A site that combines exposed hydrophobic side chains with open loop backbone poses two chemical problems at once: a binder has to shield the greasy groups from water while giving the polar ones hydrogen-bond partners. The site on this target, a bacterial DUF1499 domain-containing protein, was of that kind, with arginines at its rim. The structures here were all modeled, so every effect on binding should be read as a prediction, not a measurement.

The target sequence was: MTLPPCPSSATNCVSTEATERCHAVAPFLLARAAAWPAIRAAVVALPRTRIVEEGADFLRVECRTILFRFVDDLVIQLRLDRNDLAIRSASRLGHYDFGVNRRRVESLRRRLEARGAIKASA

The starting design, a helical minibinder of 70 residues, was: SEEDYEEAIAELASIKASMKKYYGKGDPEFDFLYNLFKENPKRAEKLVEENPKFLKKLKKLAEKPKKEFR

Predicted complex (target, then binder):
């Protein structure tokens, strides 16, 4: 599955698939072949999340903002053939999130590293 | 926590920017809350916890600018 690109007109979207600095996040490289259950566990541990769609290698999650509970979408695609995750976190409304989606992705990274699901950053 | 305060500040900054873009001006209640989170985050947190109707009012004000108008 190919994740949708981040819109060029907004900064409230980050993705492992983006090349623009304002949207890009570092790769999530798998540390072990059977990482998916640990990945799912880390995602449900993120604050204010709800799984809305799930497949064997795919997870779509709604995340609500802390004050007003607006919805951001977090999508995770397992890519065993590339030994990584494709991840996108984006707000549904507005143009600016002042780092909320990036902070969510980086929090997920820390949780996955702590669980040994992805390789630690250099 | 510090991470929660940063997240709240970012959310308020996002709304303030959207309101300025679509109405041409800010809103004093959002400005107040944003500045309070920056200057005294524990007091801001307590105000939010104790005043759910205030937050509900602000949410309604924020919804329209977040739905991009031309």
């Amino acid at each position: 599955m190919t994740l949708p690109p981040c819109p060029s007109s907004a900064t409230n979207c980050v993705s492992t698939e983006a090349t623009e600095r304002c949207h890009a996040v570092a790769p999530f490289l798998l540390a072990r072949a059977a990482a998916w259950p640990a990945i799912r566990a880390a995602v449900v541990a993120l604050p204010r999340t709800r799984i809305v769609e799930e497949g064997a290698d795919f997870l779509r999650v709604e995340c609500r903002t802390i004050l007003f509970r607006f919805v951001d979408d977090l999508v995770i695609q397992l890519r065993l053939d590339r030994n990584d995750l494709a991840i996108r976190s984006a707000s549904r409304l507005g143009h600016y999130d002042f780092g909320v989606n990036r902070r969510r992705v980086e929090s997920l990274r820390r949780r996955l590293e702590a669980r040994g699901a992805i390789k630690a950053s250099a | 926590s510090e991470e929660d305060y940063e997240e709240a500040i970012a959310e308020l900054a996002s709304i303030k920017a959207s309101m300025k873009k679509y109405y041409g001006k800010g809103d004093p209640e959002f400005d107040f809350l944003y500045n309070l989170f920056k200057e005294n985050p524990k007091r801001a947190e307590k105000l939010v916890e104790e005043n759910p109707k205030f937050l509900k009012k602000l949410k309604k004000l924020a919804e329209k600018p977040k739905k991009e108008f031309r």

Binder helices 1 and 4 made most of the contacts, surrounding the target's Ile66, Leu67, Phe68 and Phe70 and reaching its loop from Leu93 to Phe98. Each step altered the parent sequence, meaning the best design up to that point, and was compared with it.

The first step changed alanine 10 to aspartate in helix 1, where the methyl group had only grazed target Asp97, Phe98, Val100 and Arg103. Predicted stability was essentially unchanged, and the substitution was not kept. The aspartate formed a salt bridge with target Arg103, which may only have repaid the cost of partly stripping water from both charges.

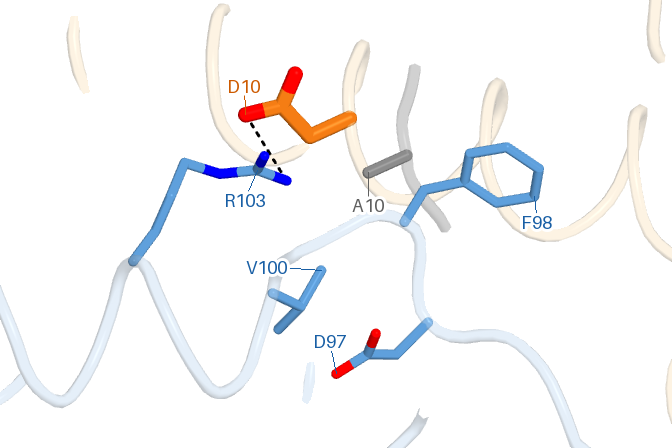
Alanine 10 to aspartate, with the old side chain in gray, the new one in orange, and target Asp97, Phe98, Val100 and Arg103 in blue. The close-ups each come from a single predicted structure, whose polar contacts are dashed; the text follows the consensus of the predictions, so the two can differ.

The second step changed glutamate 7 to aspartate, and glutamate 11, serine 14 and lysine 59 each to arginine. Binder Glu7 had paired with target Arg48, and binder Glu11 had hydrogen-bonded to target Thr65 and the backbone of Ile66, Leu67 and Phe68. The serine and lysine had bonded to the target backbone at Tyr96 and Phe68, respectively. Together the substitutions were predicted to destabilize the complex greatly, and no reliable binding geometry emerged. Arginine probably could not replace a carboxylate as a hydrogen-bond acceptor at position 11, although that change was not isolated.

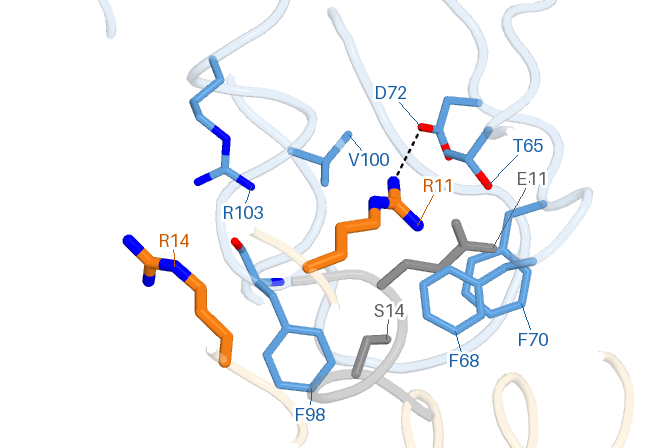
Glutamate 11 and serine 14 each changed to arginine, shown with target residues including Thr65, Phe68, Phe70 and Phe98.

Next came alanine 17 to leucine, lysine 20 to glutamate, tyrosine 22 to lysine and leucine 55 to alanine. The old alanine had brushed target Tyr96 and Phe98, the old leucine had rested on target Phe68, and the other two had no lasting contact. This set was predicted to destabilize the complex. Binder Leu17 now packed against target Tyr96 and Phe98, but binder Ala55 hardly reached target Phe68, so lost cover on that ring may have outweighed the gain.

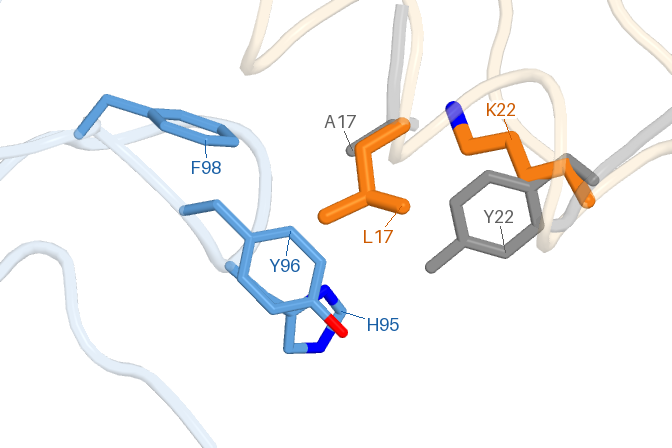
Alanine 17 to leucine and tyrosine 22 to lysine, shown with target His95, Tyr96 and Phe98.

The fourth step changed glutamate 68 to asparagine, at a helix 4 position with no persistent target contact. The modeled complex was about as stable as before. The asparagine found no partner either, suggesting that this charge mattered little.

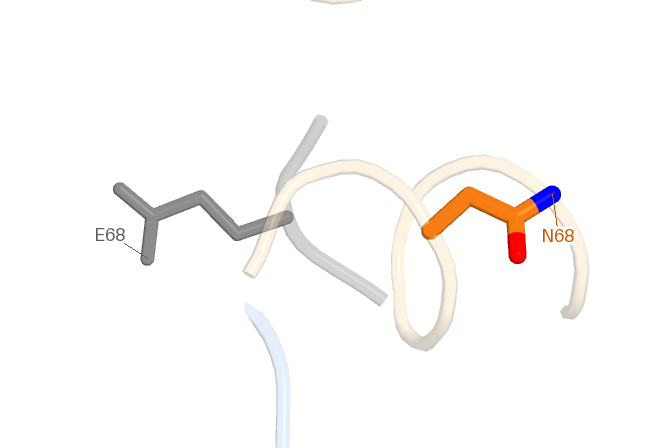
Glutamate 68 to asparagine, with the old binder laid onto the new pose and no target residue near enough to draw.

Glutamate 3 to asparagine removed another acid that had lacked a steady partner, this time near the start of helix 1. The predicted effect was neutral, and the starting design remained the parent sequence. The new amide likewise stayed out of the interface.

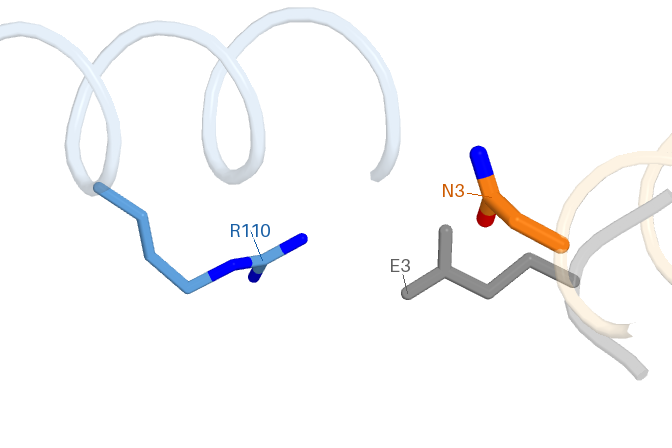
Glutamate 3 to asparagine, shown with target Arg110.

The sixth step combined glutamate 6 to isoleucine, glutamate 11 to aspartate, glutamate 39 to lysine and glutamate 63 to lysine. Binder Glu6 and Glu39 had made no steady contact, Glu11 had held target Thr65 and the adjoining loop backbone, and binder Glu63 had leaned on target Phe70. The combination was predicted to stabilize the complex, and it became the parent sequence.

Binder Asp11 kept the same hydrogen bonds with a shorter side chain, and Ile6 packed against target Arg103, while neither lysine engaged the target. Binder Glu7 switched its salt bridge from target Arg48 to Arg103, and binder Ile15 gained contact with target Phe70. Aspartate has less flexibility to lose on binding than glutamate, and isoleucine can cover the aliphatic stem of an arginine. Either might have helped, but no single substitution could be credited.

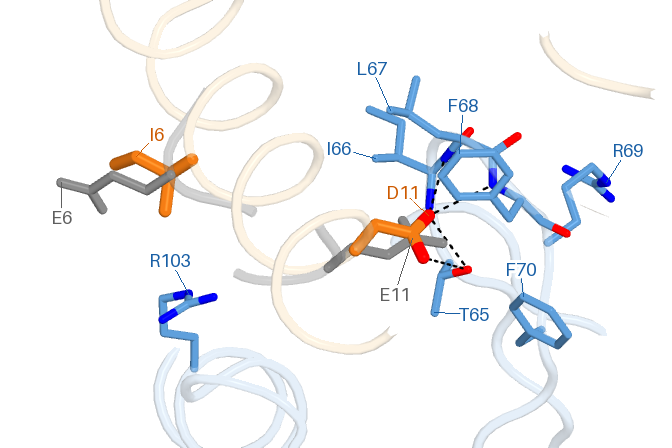
Glutamate 11 to aspartate and glutamate 6 to isoleucine, shown with target Thr65 through Phe70 and Arg103.

The seventh step changed aspartate 4 to serine, alanine 13 to phenylalanine, lysine 66 to glutamate and phenylalanine 69 to isoleucine. On the target, the aspartate had touched Ile66, the alanine Phe98, the lysine Phe70, Leu93 and Gly94, and the phenylalanine His95 and Tyr96. A large destabilization was predicted, and the binder could not be placed with confidence. Crowding at target Phe98 or a weaker hold by helix 4 were possible causes.

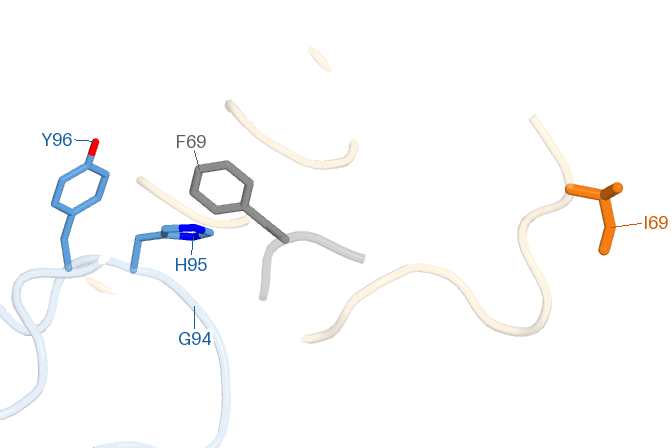
Phenylalanine 69 to isoleucine, laid onto the earlier design's pose, with target Gly94, His95 and Tyr96.

Isoleucine 15 to valine then trimmed one carbon from a side chain that had packed against target Phe68 and Phe70. This substitution was predicted to stabilize the complex and was carried into the parent sequence. The valine retained only the contact with target Phe68, so the contacts alone did not explain the gain. Perhaps the smaller group let its neighbors settle more comfortably around the ring.

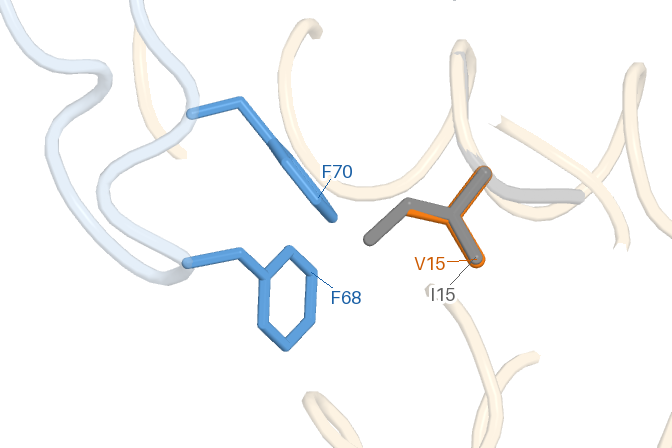
Isoleucine 15 to valine, beside target Phe68 and Phe70.

The ninth step introduced isoleucine 6 to leucine, alanine 8 to leucine, aspartate 11 to arginine and leucine 58 to arginine. The old residues had met, in order, target Arg103, Leu67, the stretch from Thr65 to Phe68, and Phe68. The complex was predicted to be strongly destabilized, with no dependable pose. As in the second step, position 11 had lost its carboxylate, though a charge beside target Phe68 or extra bulk against Leu67 could also have been responsible.

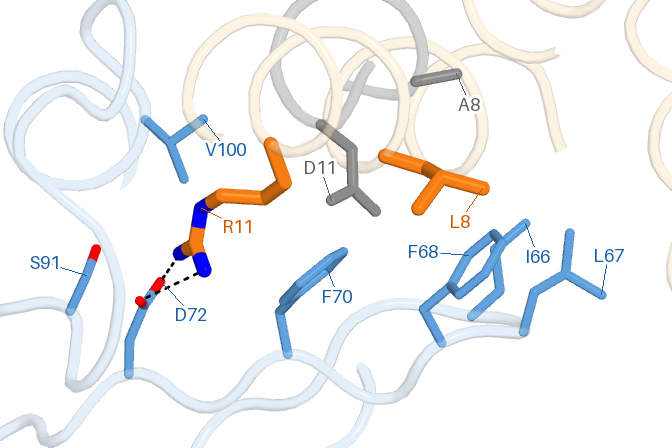
Aspartate 11 to arginine and alanine 8 to leucine, shown with target residues including Ile66, Leu67, Phe68 and Phe70.

Leucine 55 to lysine altered a helix 4 residue that had lain against target Phe68. On its own, it was predicted to destabilize the complex severely. The lysine made no steady target contact, and the interface shifted: binder Asp11 lost its bond to the backbone of target Ile66, binder Glu7 returned to target Arg48, and binder Lys66 approached the like charge of target Arg64. Taken with the earlier alanine variant, this suggested that position 55 needed a sizable nonpolar group to seat the target loop.

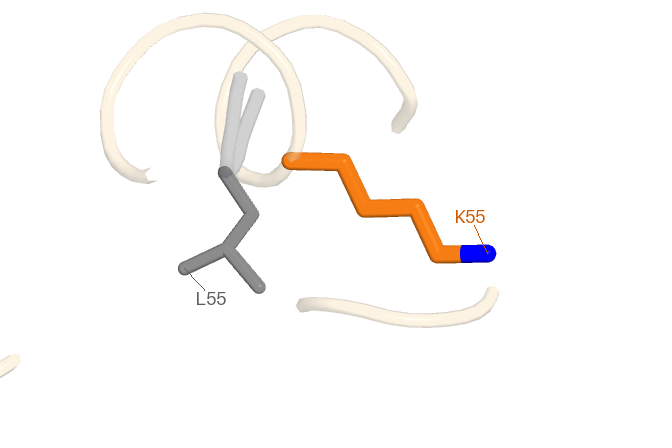
Leucine 55 to lysine, with the old binder laid onto the new pose and no target residue within drawing range.

The eleventh step changed alanine 10 to tryptophan, leucine 12 to isoleucine, valine 15 to methionine and lysine 21 to arginine. The leucine had packed against target Leu67 and Phe68, and the valine against Phe68. The alanine had only skimmed the patch around target Phe98, and the lysine target His95. Modeling predicted a far less stable complex and gave no trustworthy placement. Added bulk and altered branching may have overfilled this face of helix 1.

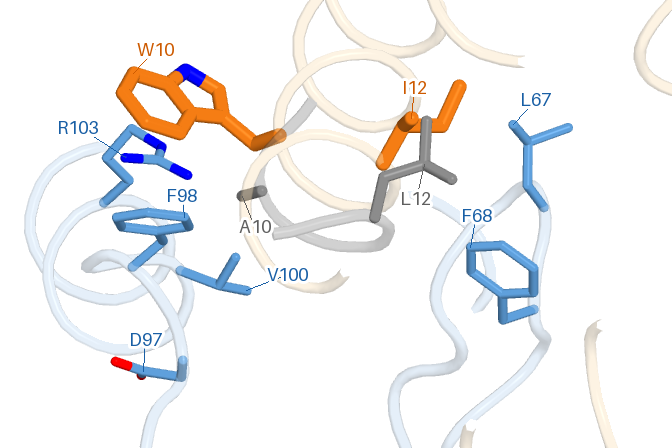
Alanine 10 to tryptophan and leucine 12 to isoleucine, shown with target residues including Leu67, Phe68, Phe98 and Arg103.

Serine 18 to leucine replaced a small polar residue in marginal contact with target Gly94. It was predicted to destabilize the complex greatly. The leucine made no closer contact, while binder Lys66 lost its packing against target Phe70 and binder Phe69 lost its packing against target His95. The larger side chain may have nudged the end of helix 4 out of place.

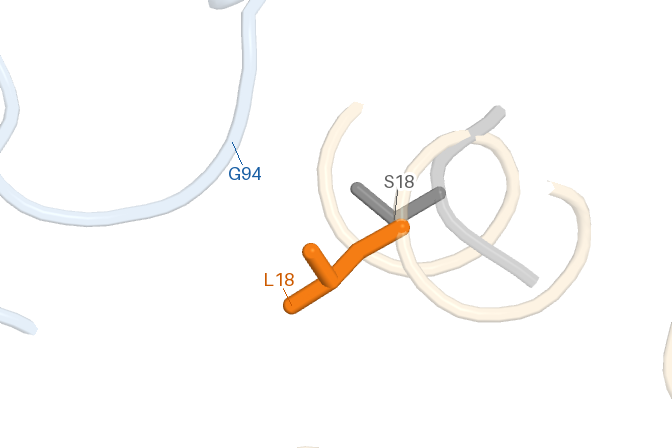
Serine 18 to leucine, near target Gly94.

Lysine 21 to glutamate reversed a charge at the fringe of target His95. The complex was predicted to be neither stabilized nor destabilized appreciably, and the parent sequence stood. The glutamate only brushed target His95 and Tyr96, and binder Arg70 lost contact with target Leu93. Position 21 was probably too peripheral for its charge to count.

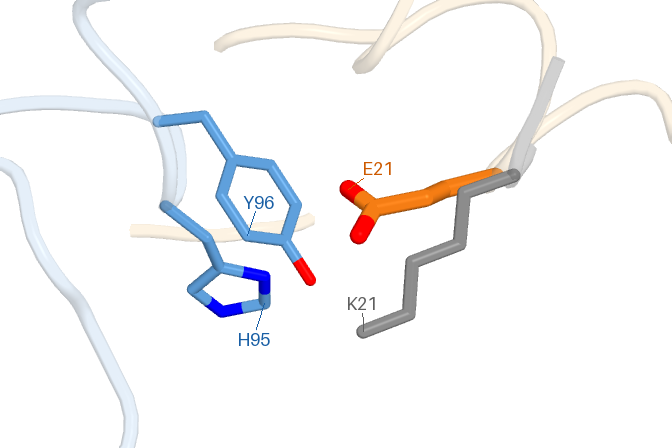
Lysine 21 to glutamate, near target His95 and Tyr96.

The fourteenth step changed alanine 17 to valine, whose predecessor in the parent sequence had packed against target Phe98. The prediction was a sharp destabilization, without a well-defined binding mode. Size alone seemed an incomplete explanation, because leucine had found room here in the third step, albeit in a different background. Valine branches right beside the backbone, which may have strained the helix or crowded the ring.

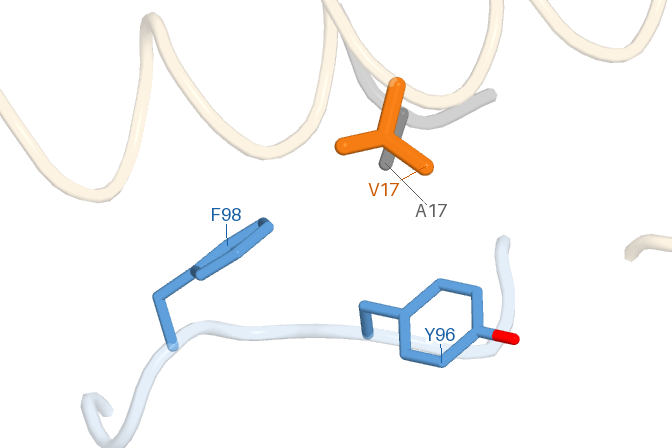
Alanine 17 to valine, beside target Tyr96 and Phe98.

Aspartate 4 to lysine, glutamate 7 to methionine, serine 14 to alanine and arginine 70 to glutamate came together. The original residues had engaged, respectively, target Ile66, Arg103, the Tyr96 backbone along with Phe98, and Leu93. The set was predicted to destabilize the complex by a wide margin.

New contacts did appear: the methionine lay on target Thr65, Ile66 and Val100, the alanine on target Phe70 and Leu93, and the glutamate paired with target Arg64. However, the lysine scarcely reached target Ile66, and the binder lost its hold on target Arg103 and its hydrogen bonds to the target backbone at Ile66 and Tyr96. Helix 1 had apparently shifted, and the fresh contacts did not seem to compensate.

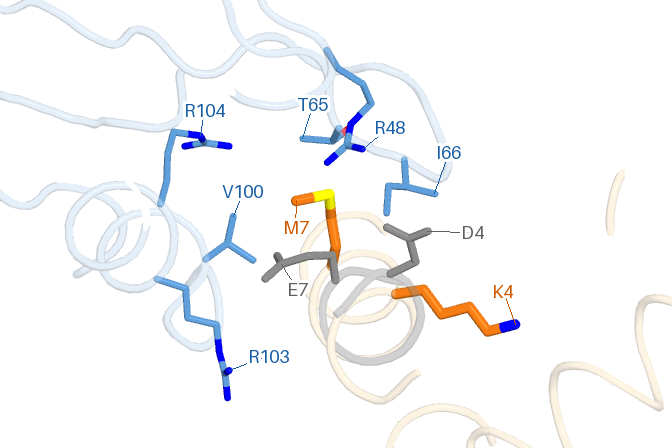
Glutamate 7 to methionine and aspartate 4 to lysine, shown with target residues including Arg48, Thr65, Ile66, Val100 and Arg103.

The sixteenth step changed alanine 10 to histidine, valine 15 to methionine, phenylalanine 37 to isoleucine and lysine 66 to methionine. On the target, the alanine had grazed the Phe98 patch, the valine had touched Phe68, the phenylalanine Leu67, and the lysine Phe70, Leu93 and Gly94. These substitutions were predicted to destabilize the complex heavily, leaving its geometry uncertain. Reshaping the pocket around target Leu67 and Phe68 was one plausible cause among several.

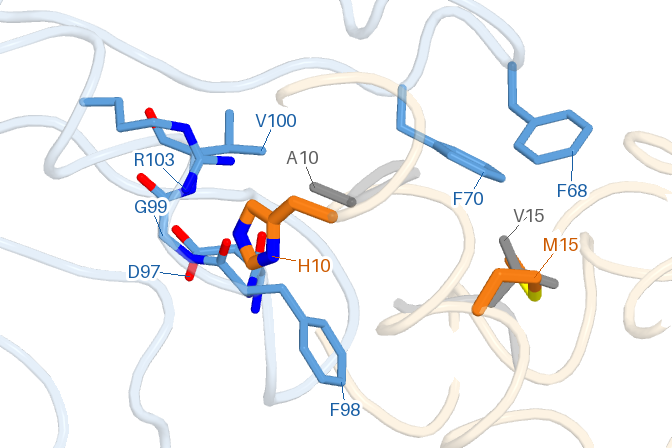
Alanine 10 to histidine and valine 15 to methionine, laid onto the earlier design's pose, with target residues including Phe68, Phe70, Phe98 and Arg103.

Another step combined leucine 12 to tyrosine, leucine 55 to tyrosine, lysine 66 to proline and arginine 70 to glycine. Both leucines had packed against target Phe68, the first also against Leu67. The lysine and arginine had rested on target Leu93, with the lysine also touching target Phe70 and bonding backbone to backbone with Gly94. A much less stable complex was predicted, and no convincing pose was found. The tyrosines may have been too large and polar for the pocket, and proline, which lacks an amide hydrogen, may have disrupted helix 4.

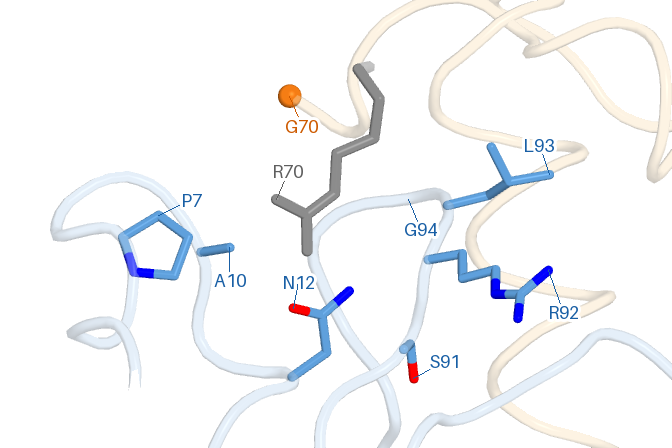
Arginine 70 to glycine, laid onto the earlier design's pose, with target residues including Ser91, Arg92, Leu93 and Gly94.

The best design overall was the parent sequence from the eighth step, predicted to form a far more stable complex than the starting design. It carried the new binder residues Ile6, Asp11, Val15, Lys39 and Lys63.

Its sequence was: SEEDYIEAIADLASVKASMKKYYGKGDPEFDFLYNLFKKNPKRAEKLVEENPKFLKKLKKLAKKPKKEFR

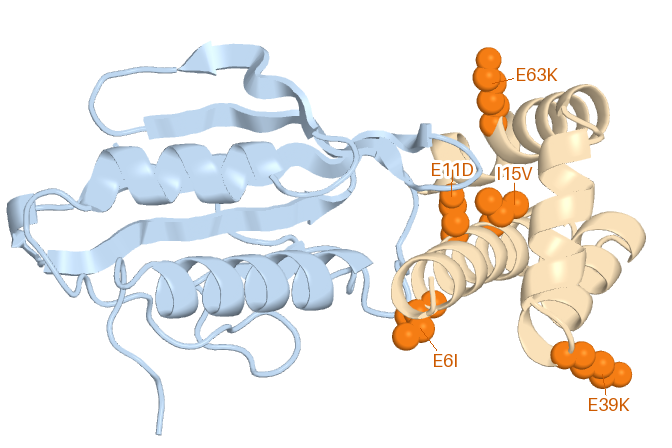
The whole final complex, with the target in pale blue, the binder in pale orange, and side chains that differ from the start as orange spheres.

The predictions favored a close-fitting nonpolar pocket around target Leu67 and Phe68, built from binder Ala8, Leu12, Val15, Phe30, Phe37, Leu55 and Leu58, with valine preferred to isoleucine at position 15. Beside it, they favored a carboxylate at binder position 11 to hydrogen-bond with target Thr65 and the loop backbone. The best model also anchored binder Ser14, Lys59 and Lys66 to the target backbone, placed small alanines at binder positions 13 and 17 against target Phe98, and met target Arg103 with the binder's nonpolar Ile6 and acidic Glu7.

The clearest things to avoid, each tested alone, were lysine at binder position 55, leucine at 18 and valine at 17. Arginine at 11 and bulkier pocket residues were also suspect, though they appeared only in combinations. Changing the charge at binder positions 3, 10, 21 or 68 offered little predicted benefit, even when it created a salt bridge.